Scientist: A tryptophan with tyrosines nearby marks this site on Rho GTPase-activating protein 12 from the naked mole-rat. Our binder is an antibody Fv, numbered sequentially along each chain.

The target is: MKMADRSRKTVPGQVYIEVEYDYEYEAKDRKVVIKQGERYILVKKTNDGWWQVKPDENAKAFYVPAQYVKELTSET

The starting design is: VH: EVQLQQSGADLVKPGASVKLSCTASGFTFNILDMHWVKQRPEQGLEWIGRIVLIIGTTKYDPKFQGKATITTDTSSNTAYLQLSSLTSEDTAVYYCASQNFLGEFQEWYWGQGTSVTVSS VL: DIQMTQSPASLSASVGETVTITCRASGNIDDDLAWYQQKQGKSPQLLVYSASNLADGVPSRFSGSGSGTQYSLKINSLQPEDFGSYYCQHPGFYTTTFGGGTKLEIK

The two are predicted to dock like this:
Amino acid sequence: MKMADRSRKTVPGQVYIEVEYDYEYEAKDRKVVIKQGERYILVKKTNDGWWQVKPDENAKAFYVPAQYVKELTSET
Amino acid sequence: EVQLQQSGADLVKPGASVKLSCTASGFTFNILDMHWVKQRPEQGLEWIGRIVLIIGTTKYDPKFQGKATITTDTSSNTAYLQLSSLTSEDTAVYYCASQNFLGEFQEWYWGQGTSVTVSS
Amino acid sequence: DIQMTQSPASLSASVGETVTITCRASGNIDDDLAWYQQKQGKSPQLLVYSASNLADGVPSRFSGSGSGTQYSLKINSLQPEDFGSYYCQHPGFYTTTFGGGTKLEIK
Repeated sequence: MKMADRSRKTVPGQVYIEVEYDYEYEAKDRKVVIKQGERYILVKKTNDGWWQVKPDENAKAFYVPAQYVKELTSET
Repeated sequence: EVQLQQSGADLVKPGASVKLSCTASGFTFNILDMHWVKQRPEQGLEWIGRIVLIIGTTKYDPKFQGKATITTDTSSNTAYLQLSSLTSEDTAVYYCASQNFLGEFQEWYWGQGTSVTVSS
Repeated sequence: DIQMTQSPASLSASVGETVTITCRASGNIDDDLAWYQQKQGKSPQLLVYSASNLADGVPSRFSGSGSGTQYSLKINSLQPEDFGSYYCQHPGFYTTTFGGGTKLEIK
């Protein structure tokens, strides 16, 4: 699955995360890859280990390890 | 797809402890969340707790705090449920279930269940 | 924590009938609700996720609906293999909550 456009501007009123560390995992029949500096819309803090995010409003959501991302504040 | 194999049935005495196992295959173990669920005879499903393996944290339903302990052995892809100070109320089938974080929904894949009977 | 109230607790119906099972949440759960079928002696099997999406391989006679705090599972034209127990589930941040269950029996 291709990750979000790294240059995408944020939308006011939406919460974003920024990837702090490269990470990839493979589960079932596909691979998720996130790269440092990428930004995603925060959909839900599912639990303390996994957050649900998406590349844009119209994209399918996926999960990232919470410890590899940071929530962006006020400037989002 | 993840497959879960649980340990066999157990007959135990009141006051004892039991340790149930759940071995995962077909998936990378350390990115699973593993859940345990109790079902007494002719009763509904009761969530006991879970471990989020990527960070190693556990959470339990308050009813099971002090009764249940969830541990893992990543070298054998196995999660464990230990039940202490057994009483007749602990007689039940115990399911493990795994949750991977693919797609849009957290689908649970269930083990076959382990029957525990507590009798004197 | 969110509590789930499922009704009815038991239900008798004949093959070919249509039945509805409901779950009420103690607060808004935003369609974060699944339905499971459990046949006697077997593990639960997913029927519906995210309130209204049929899991792969589930017959179209099953449907889920609802929003906010109220959700329903409908089974049209019951078949012999549909008898068993049904549970709703809300997977919350801290805890997962199951409804109390509905035992569906042949009349």

Colleague: That tryptophan is target W50, which heavy-chain I31, I54 and F101 lie against. Every structure here is a model, and every binding outcome is a prediction rather than a measurement.

Scientist: In the first round, is binding better after heavy-chain D33Y+G103T, or not?

Colleague: Not. It's predicted to be far worse. Heavy-chain D33 in CDR-H1 hydrogen-bonds to target N47, while G103 in CDR-H3 grazes target R30 and A61 through Y63. The variant has no reliable pose. A lost hydrogen bond or added bulk could be responsible, but the swaps can't be separated.

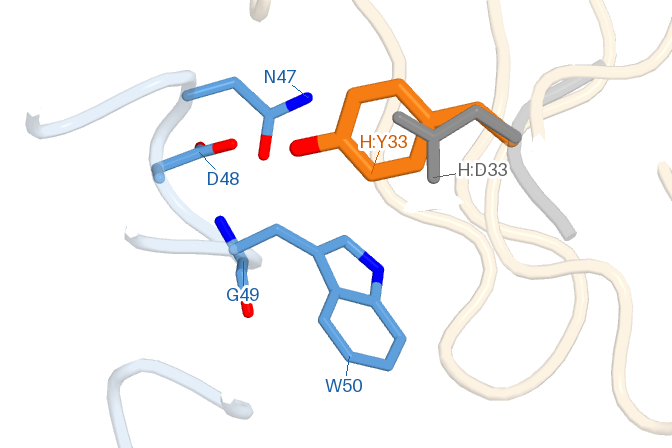
Heavy-chain D33Y is overlaid on the earlier pose, with the old side chain gray, the new one orange and target N47 through W50 blue. In every panel, a dashed line is a polar contact in that particular model; the discussion ignores those that don't recur across predictions.

Scientist: Where does heavy-chain V52M belong: stronger binder, weaker binder, or no change?

Colleague: Weaker binder, by prediction. This CDR-H2 valine lightly touches the target's turn from N47 to W50. Methionine yields no dependable pose, perhaps because its longer, flexible side chain fits poorly there.

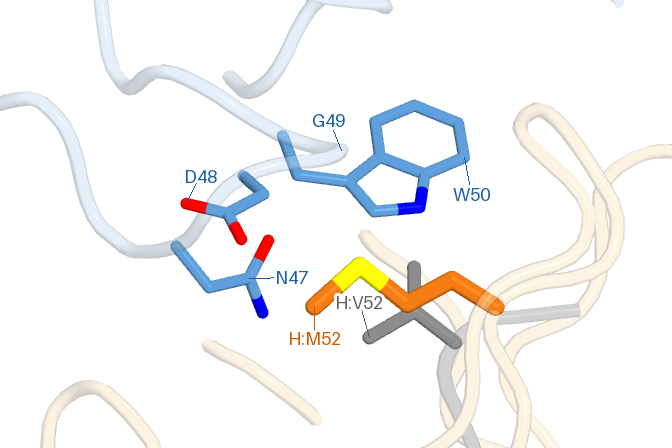
Heavy-chain V52M is shown beside target N47, D48, G49 and W50.

Scientist: How does light-chain D32Q alter the interaction?

Colleague: The predicted interaction is diminished. This CDR-L1 aspartate forms a salt bridge with target K44. Glutamine's placement is uncertain, but it is neutral, so the missing charge is a likely cause.

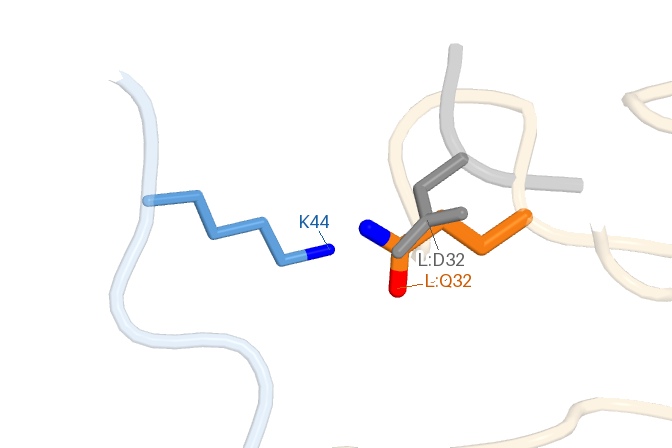
Light-chain D32Q is shown with target K44.

Scientist: Is binding better after heavy-chain I54H?

Colleague: No, it's computed to be worse. The CDR-H2 isoleucine rests on target G49, W50 and P65. The variant doesn't settle convincingly, and I suspect this nonpolar patch suits a polar ring less well.

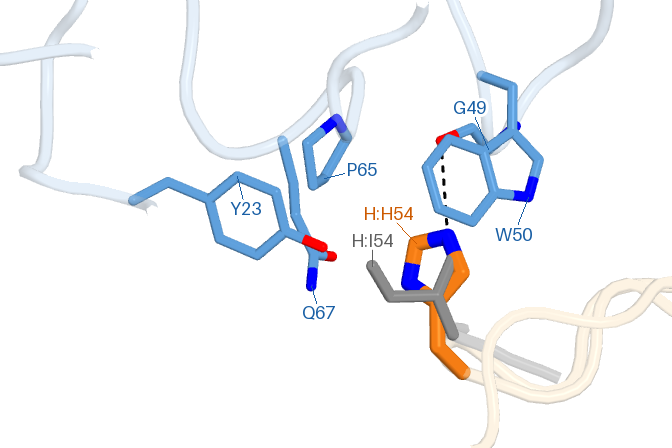
Heavy-chain I54H appears among target Y23, G49, W50, P65 and Q67.

Scientist: Is heavy-chain F101Q + light-chain F93N stronger, weaker, or unchanged?

Colleague: About unchanged in the predictions. Heavy-chain Q101 still lies against target W50 and Y63, and trades a backbone hydrogen bond to target Y25 for packing. In CDR-L3, light-chain N93 keeps target T46, loses K45 and N47, and hydrogen-bonds to K44, while light-chain Y94 picks up target N47. Gains may offset losses. The starting design remains the current lead.

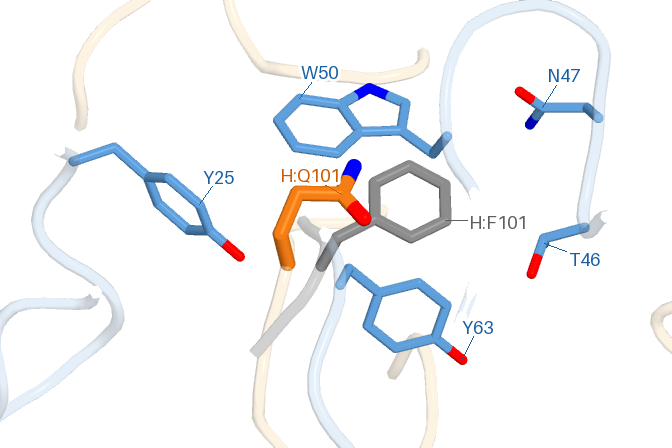
Heavy-chain F101Q is shown near target Y25, W50 and Y63.

Scientist: What does heavy-chain G103S do to the interaction?

Colleague: It leaves the modelled interaction essentially unaltered, so it isn't kept. Serine grazes only target Y63, where glycine brushes several residues, and heavy-chain Q106 loses its packing on that tyrosine. A small side chain seems tolerated here.

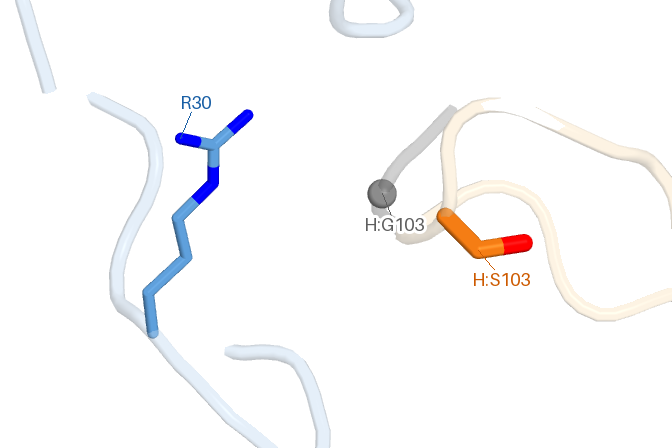
Heavy-chain G103S is shown with target R30.

Scientist: Is binding better after heavy-chain I54N+Q106F, or not?

Colleague: Not. It's predicted to be worse, with no trustworthy pose. The swaps replace the isoleucine on target G49, W50 and P65 and the glutamine on target Y63. A polar residue at heavy-chain 54 echoes the histidine round, though the new phenylalanine could also contribute.

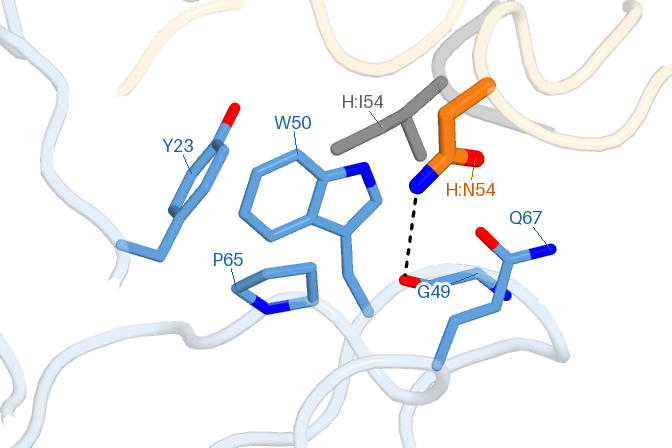
Heavy-chain I54N appears among target Y23, G49, W50, P65 and Q67.

Scientist: How would you sort light-chain D32Y: stronger, weaker, or no change?

Colleague: Weaker, by prediction, and its pose is unresolved. Tyrosine, like glutamine, cannot make the salt bridge to target K44. Such different neutral replacements both falling short suggests that the charge matters.

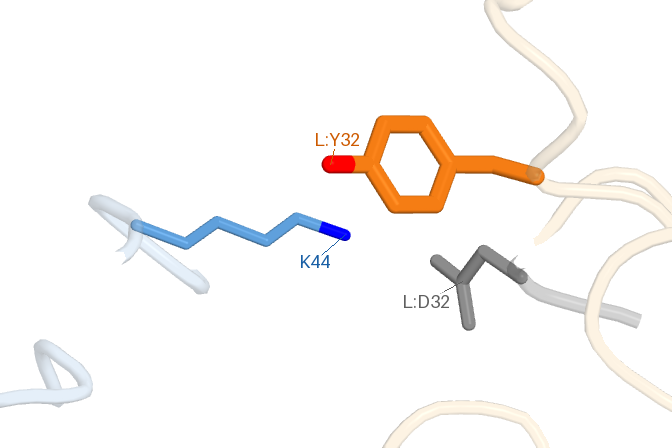
Light-chain D32Y is shown with target K44.

Scientist: How does heavy-chain V52T + light-chain F93L alter the interaction?

Colleague: The computed interaction stays about the same. Threonine, shaped like valine, skims the same target turn. Leucine keeps target T46 and N47 but loses K45, and heavy-chain I55 gains target Q67. The current lead is still the starting design.

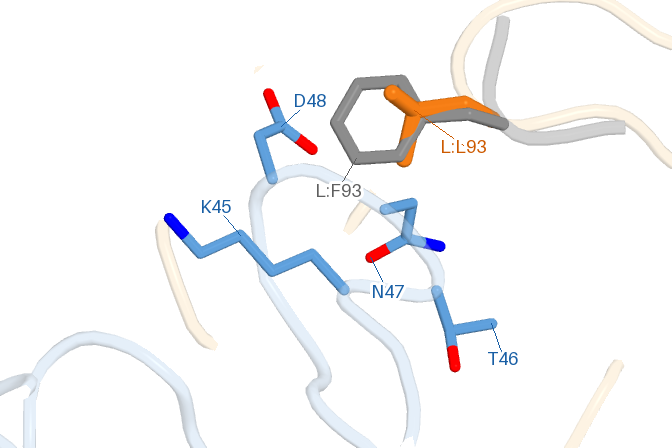
Light-chain F93L is shown along target K45 through D48.

Scientist: Is binding better after heavy-chain I55W?

Colleague: Better, yes, in the predictions. Isoleucine sits on target D48 and G49, whereas tryptophan reaches P65, Q67 and Y68, where its broad ring plausibly covers more surface. Elsewhere, target K28 gains a backbone hydrogen bond with heavy-chain L102 and a salt bridge with heavy-chain E107. That apparently outweighs the lost heavy-chain contacts: I54 with target G49, T57 with target D48, and Q106 with target Y63. This becomes the current lead.

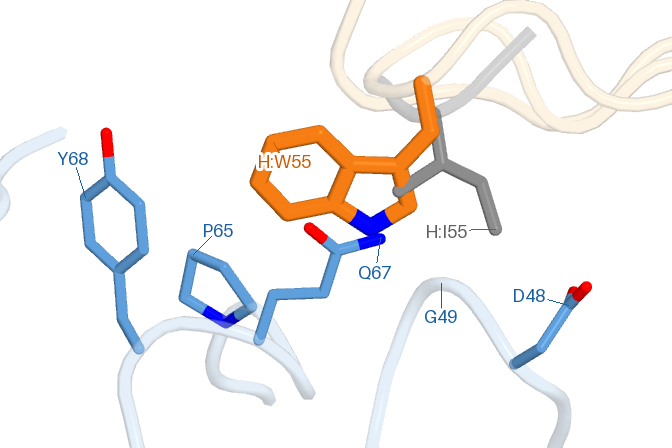
Heavy-chain I55W is shown with target D48, G49, P65, Q67 and Y68.

Scientist: Is heavy-chain W55I+F105H stronger, weaker, or unchanged?

Colleague: Predicted weaker than the current lead. Isoleucine returns to target D48 and G49, keeping Q67 but losing P65 and Y68. Both new bonds to target K28 vanish, as does heavy-chain L102's contact with target Y25, although heavy-chain F27 and I54 regain some packing. Heavy-chain 105 hardly meets the target with either side chain, so I suspect the reversal, but this round doesn't isolate it.

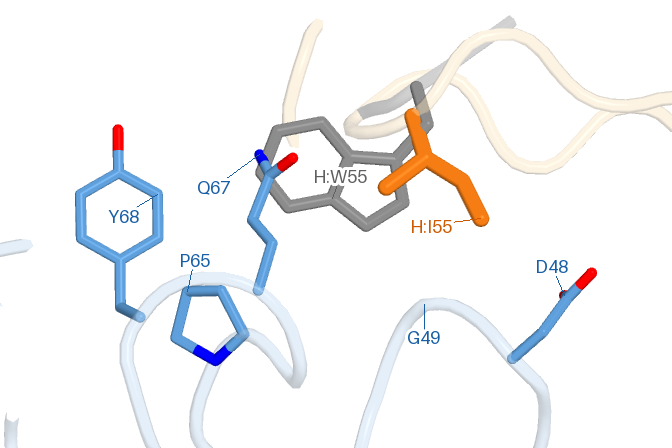
Heavy-chain W55I is shown with target D48, G49, P65, Q67 and Y68.

Scientist: What does heavy-chain Q99A+F101K do to the interaction?

Colleague: The predicted interaction is greatly diminished, and no credible pose emerges. Heavy-chain Q99 only brushes target T46 and N47, while F101 lies on target W50 and Y63. Since glutamine is tolerated at heavy-chain 101 in an earlier pair, lysine's charge may matter more than the missing ring. The alanine could share the blame.

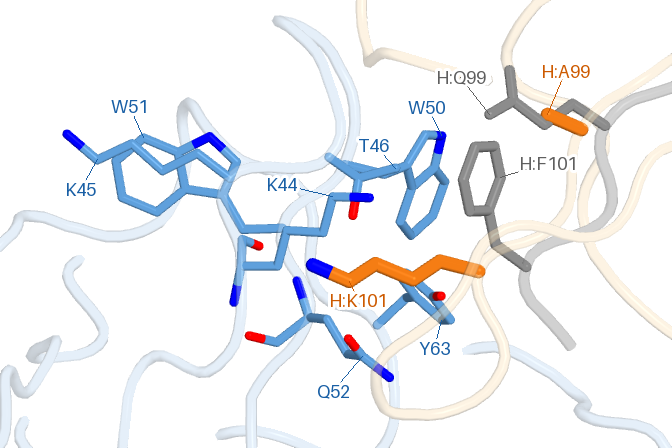
Heavy-chain Q99A+F101K is overlaid on the earlier pose near target K44, T46, W50 and Y63.

Scientist: Is binding better after heavy-chain L102K, or not?

Colleague: Not. It's computed to be far worse. This CDR-H3 leucine touches target Y25 and A27, and its backbone bonds to that of target K28. The variant can't be placed reliably, but repulsion between the two lysines is a reasonable guess.

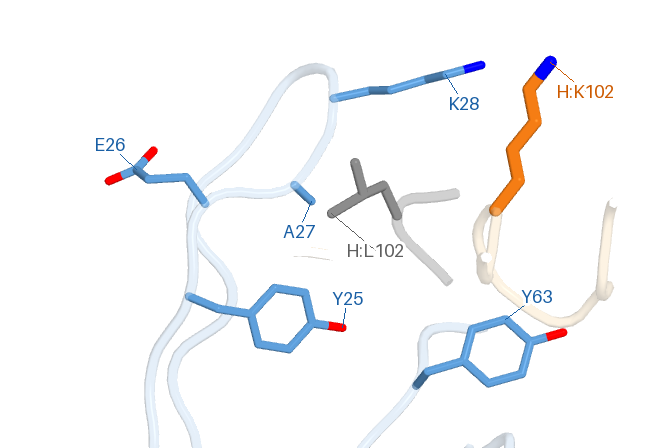
Heavy-chain L102K is overlaid on the earlier pose beside target Y25 through K28 and Y63.

Scientist: And heavy-chain L102S: stronger, weaker, or no change?

Colleague: Stronger, by prediction. Serine gives up target Y25, keeps A27 and the backbone bond, and now also nestles against target K28. A small, uncharged side chain may fit this loop more comfortably. The swap joins heavy-chain I55W in the current lead.

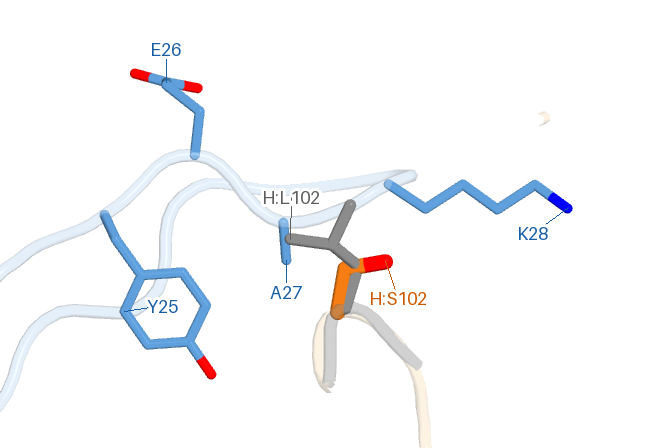
Heavy-chain L102S is shown beside target Y25 through K28.

Scientist: How does heavy-chain V52I + light-chain F93Y alter the interaction?

Colleague: The predicted interaction is enhanced. Isoleucine presses against target D48 and G49, which valine only skims. Tyrosine retains phenylalanine's contacts from target K45 to D48 and adds a hydrogen bond to W51, presumably through its hydroxyl. Light-chain Y94 also gains target D48. Either swap or both could explain the gain, and both are kept.

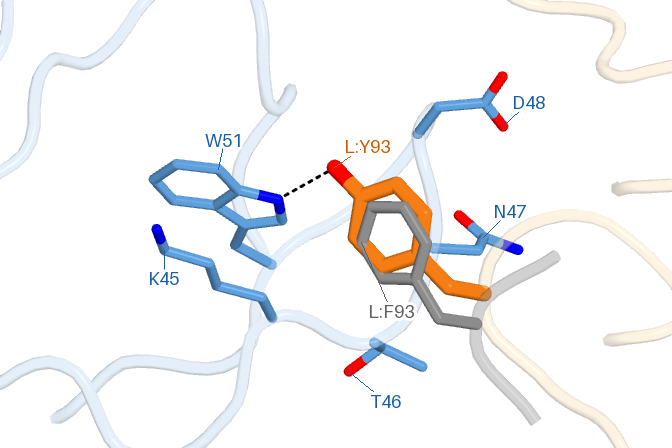
Light-chain F93Y is shown with target K45 through D48 and W51.

Scientist: Which design comes out best overall?

Colleague: The one carrying heavy-chain V52I+I55W+L102S and light-chain F93Y, which is predicted to bind far better than the start, with a confidently modelled interface.

Its sequence is: VH: EVQLQQSGADLVKPGASVKLSCTASGFTFNILDMHWVKQRPEQGLEWIGRIILIWGTTKYDPKFQGKATITTDTSSNTAYLQLSSLTSEDTAVYYCASQNFSGEFQEWYWGQGTSVTVSS VL: DIQMTQSPASLSASVGETVTITCRASGNIDDDLAWYQQKQGKSPQLLVYSASNLADGVPSRFSGSGSGTQYSLKINSLQPEDFGSYYCQHPGYYTTTFGGGTKLEIK

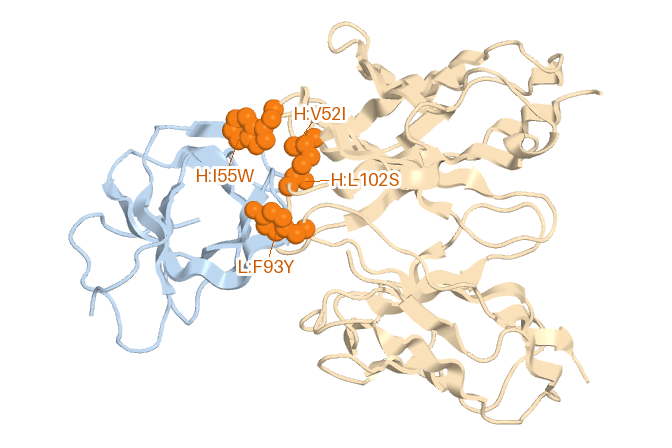
The whole final complex shows the target in pale blue and the binder in pale orange, with side chains that differ from the start as orange spheres.

Scientist: So what does this target want from a binder?

Colleague: The predictions favor nonpolar cover for target W50 from heavy-chain I31, I54 and F101, though glutamine seems tolerable at 101. They favor a large aromatic at heavy-chain 55, reaching target P65, Q67 and Y68, and a small neutral residue at heavy-chain 102 beside target K28. Isoleucine at heavy-chain 52 and tyrosine at light-chain 93 are favored as a pair.

Around that core, the models match charges: light-chain D32 with target K44, heavy-chain E107 with target K28, and heavy-chain R50 with target D48. Only the first is probed directly. Heavy-chain D33 adds a hydrogen bond to target N47.

The predictions argue against neutralizing light-chain 32 and, on the heavy chain, against methionine at 52, polar residues at 54 and lysine at 102. Heavy-chain lysine at 101 and tyrosine at 33 are also suspect, though that evidence comes only from paired swaps.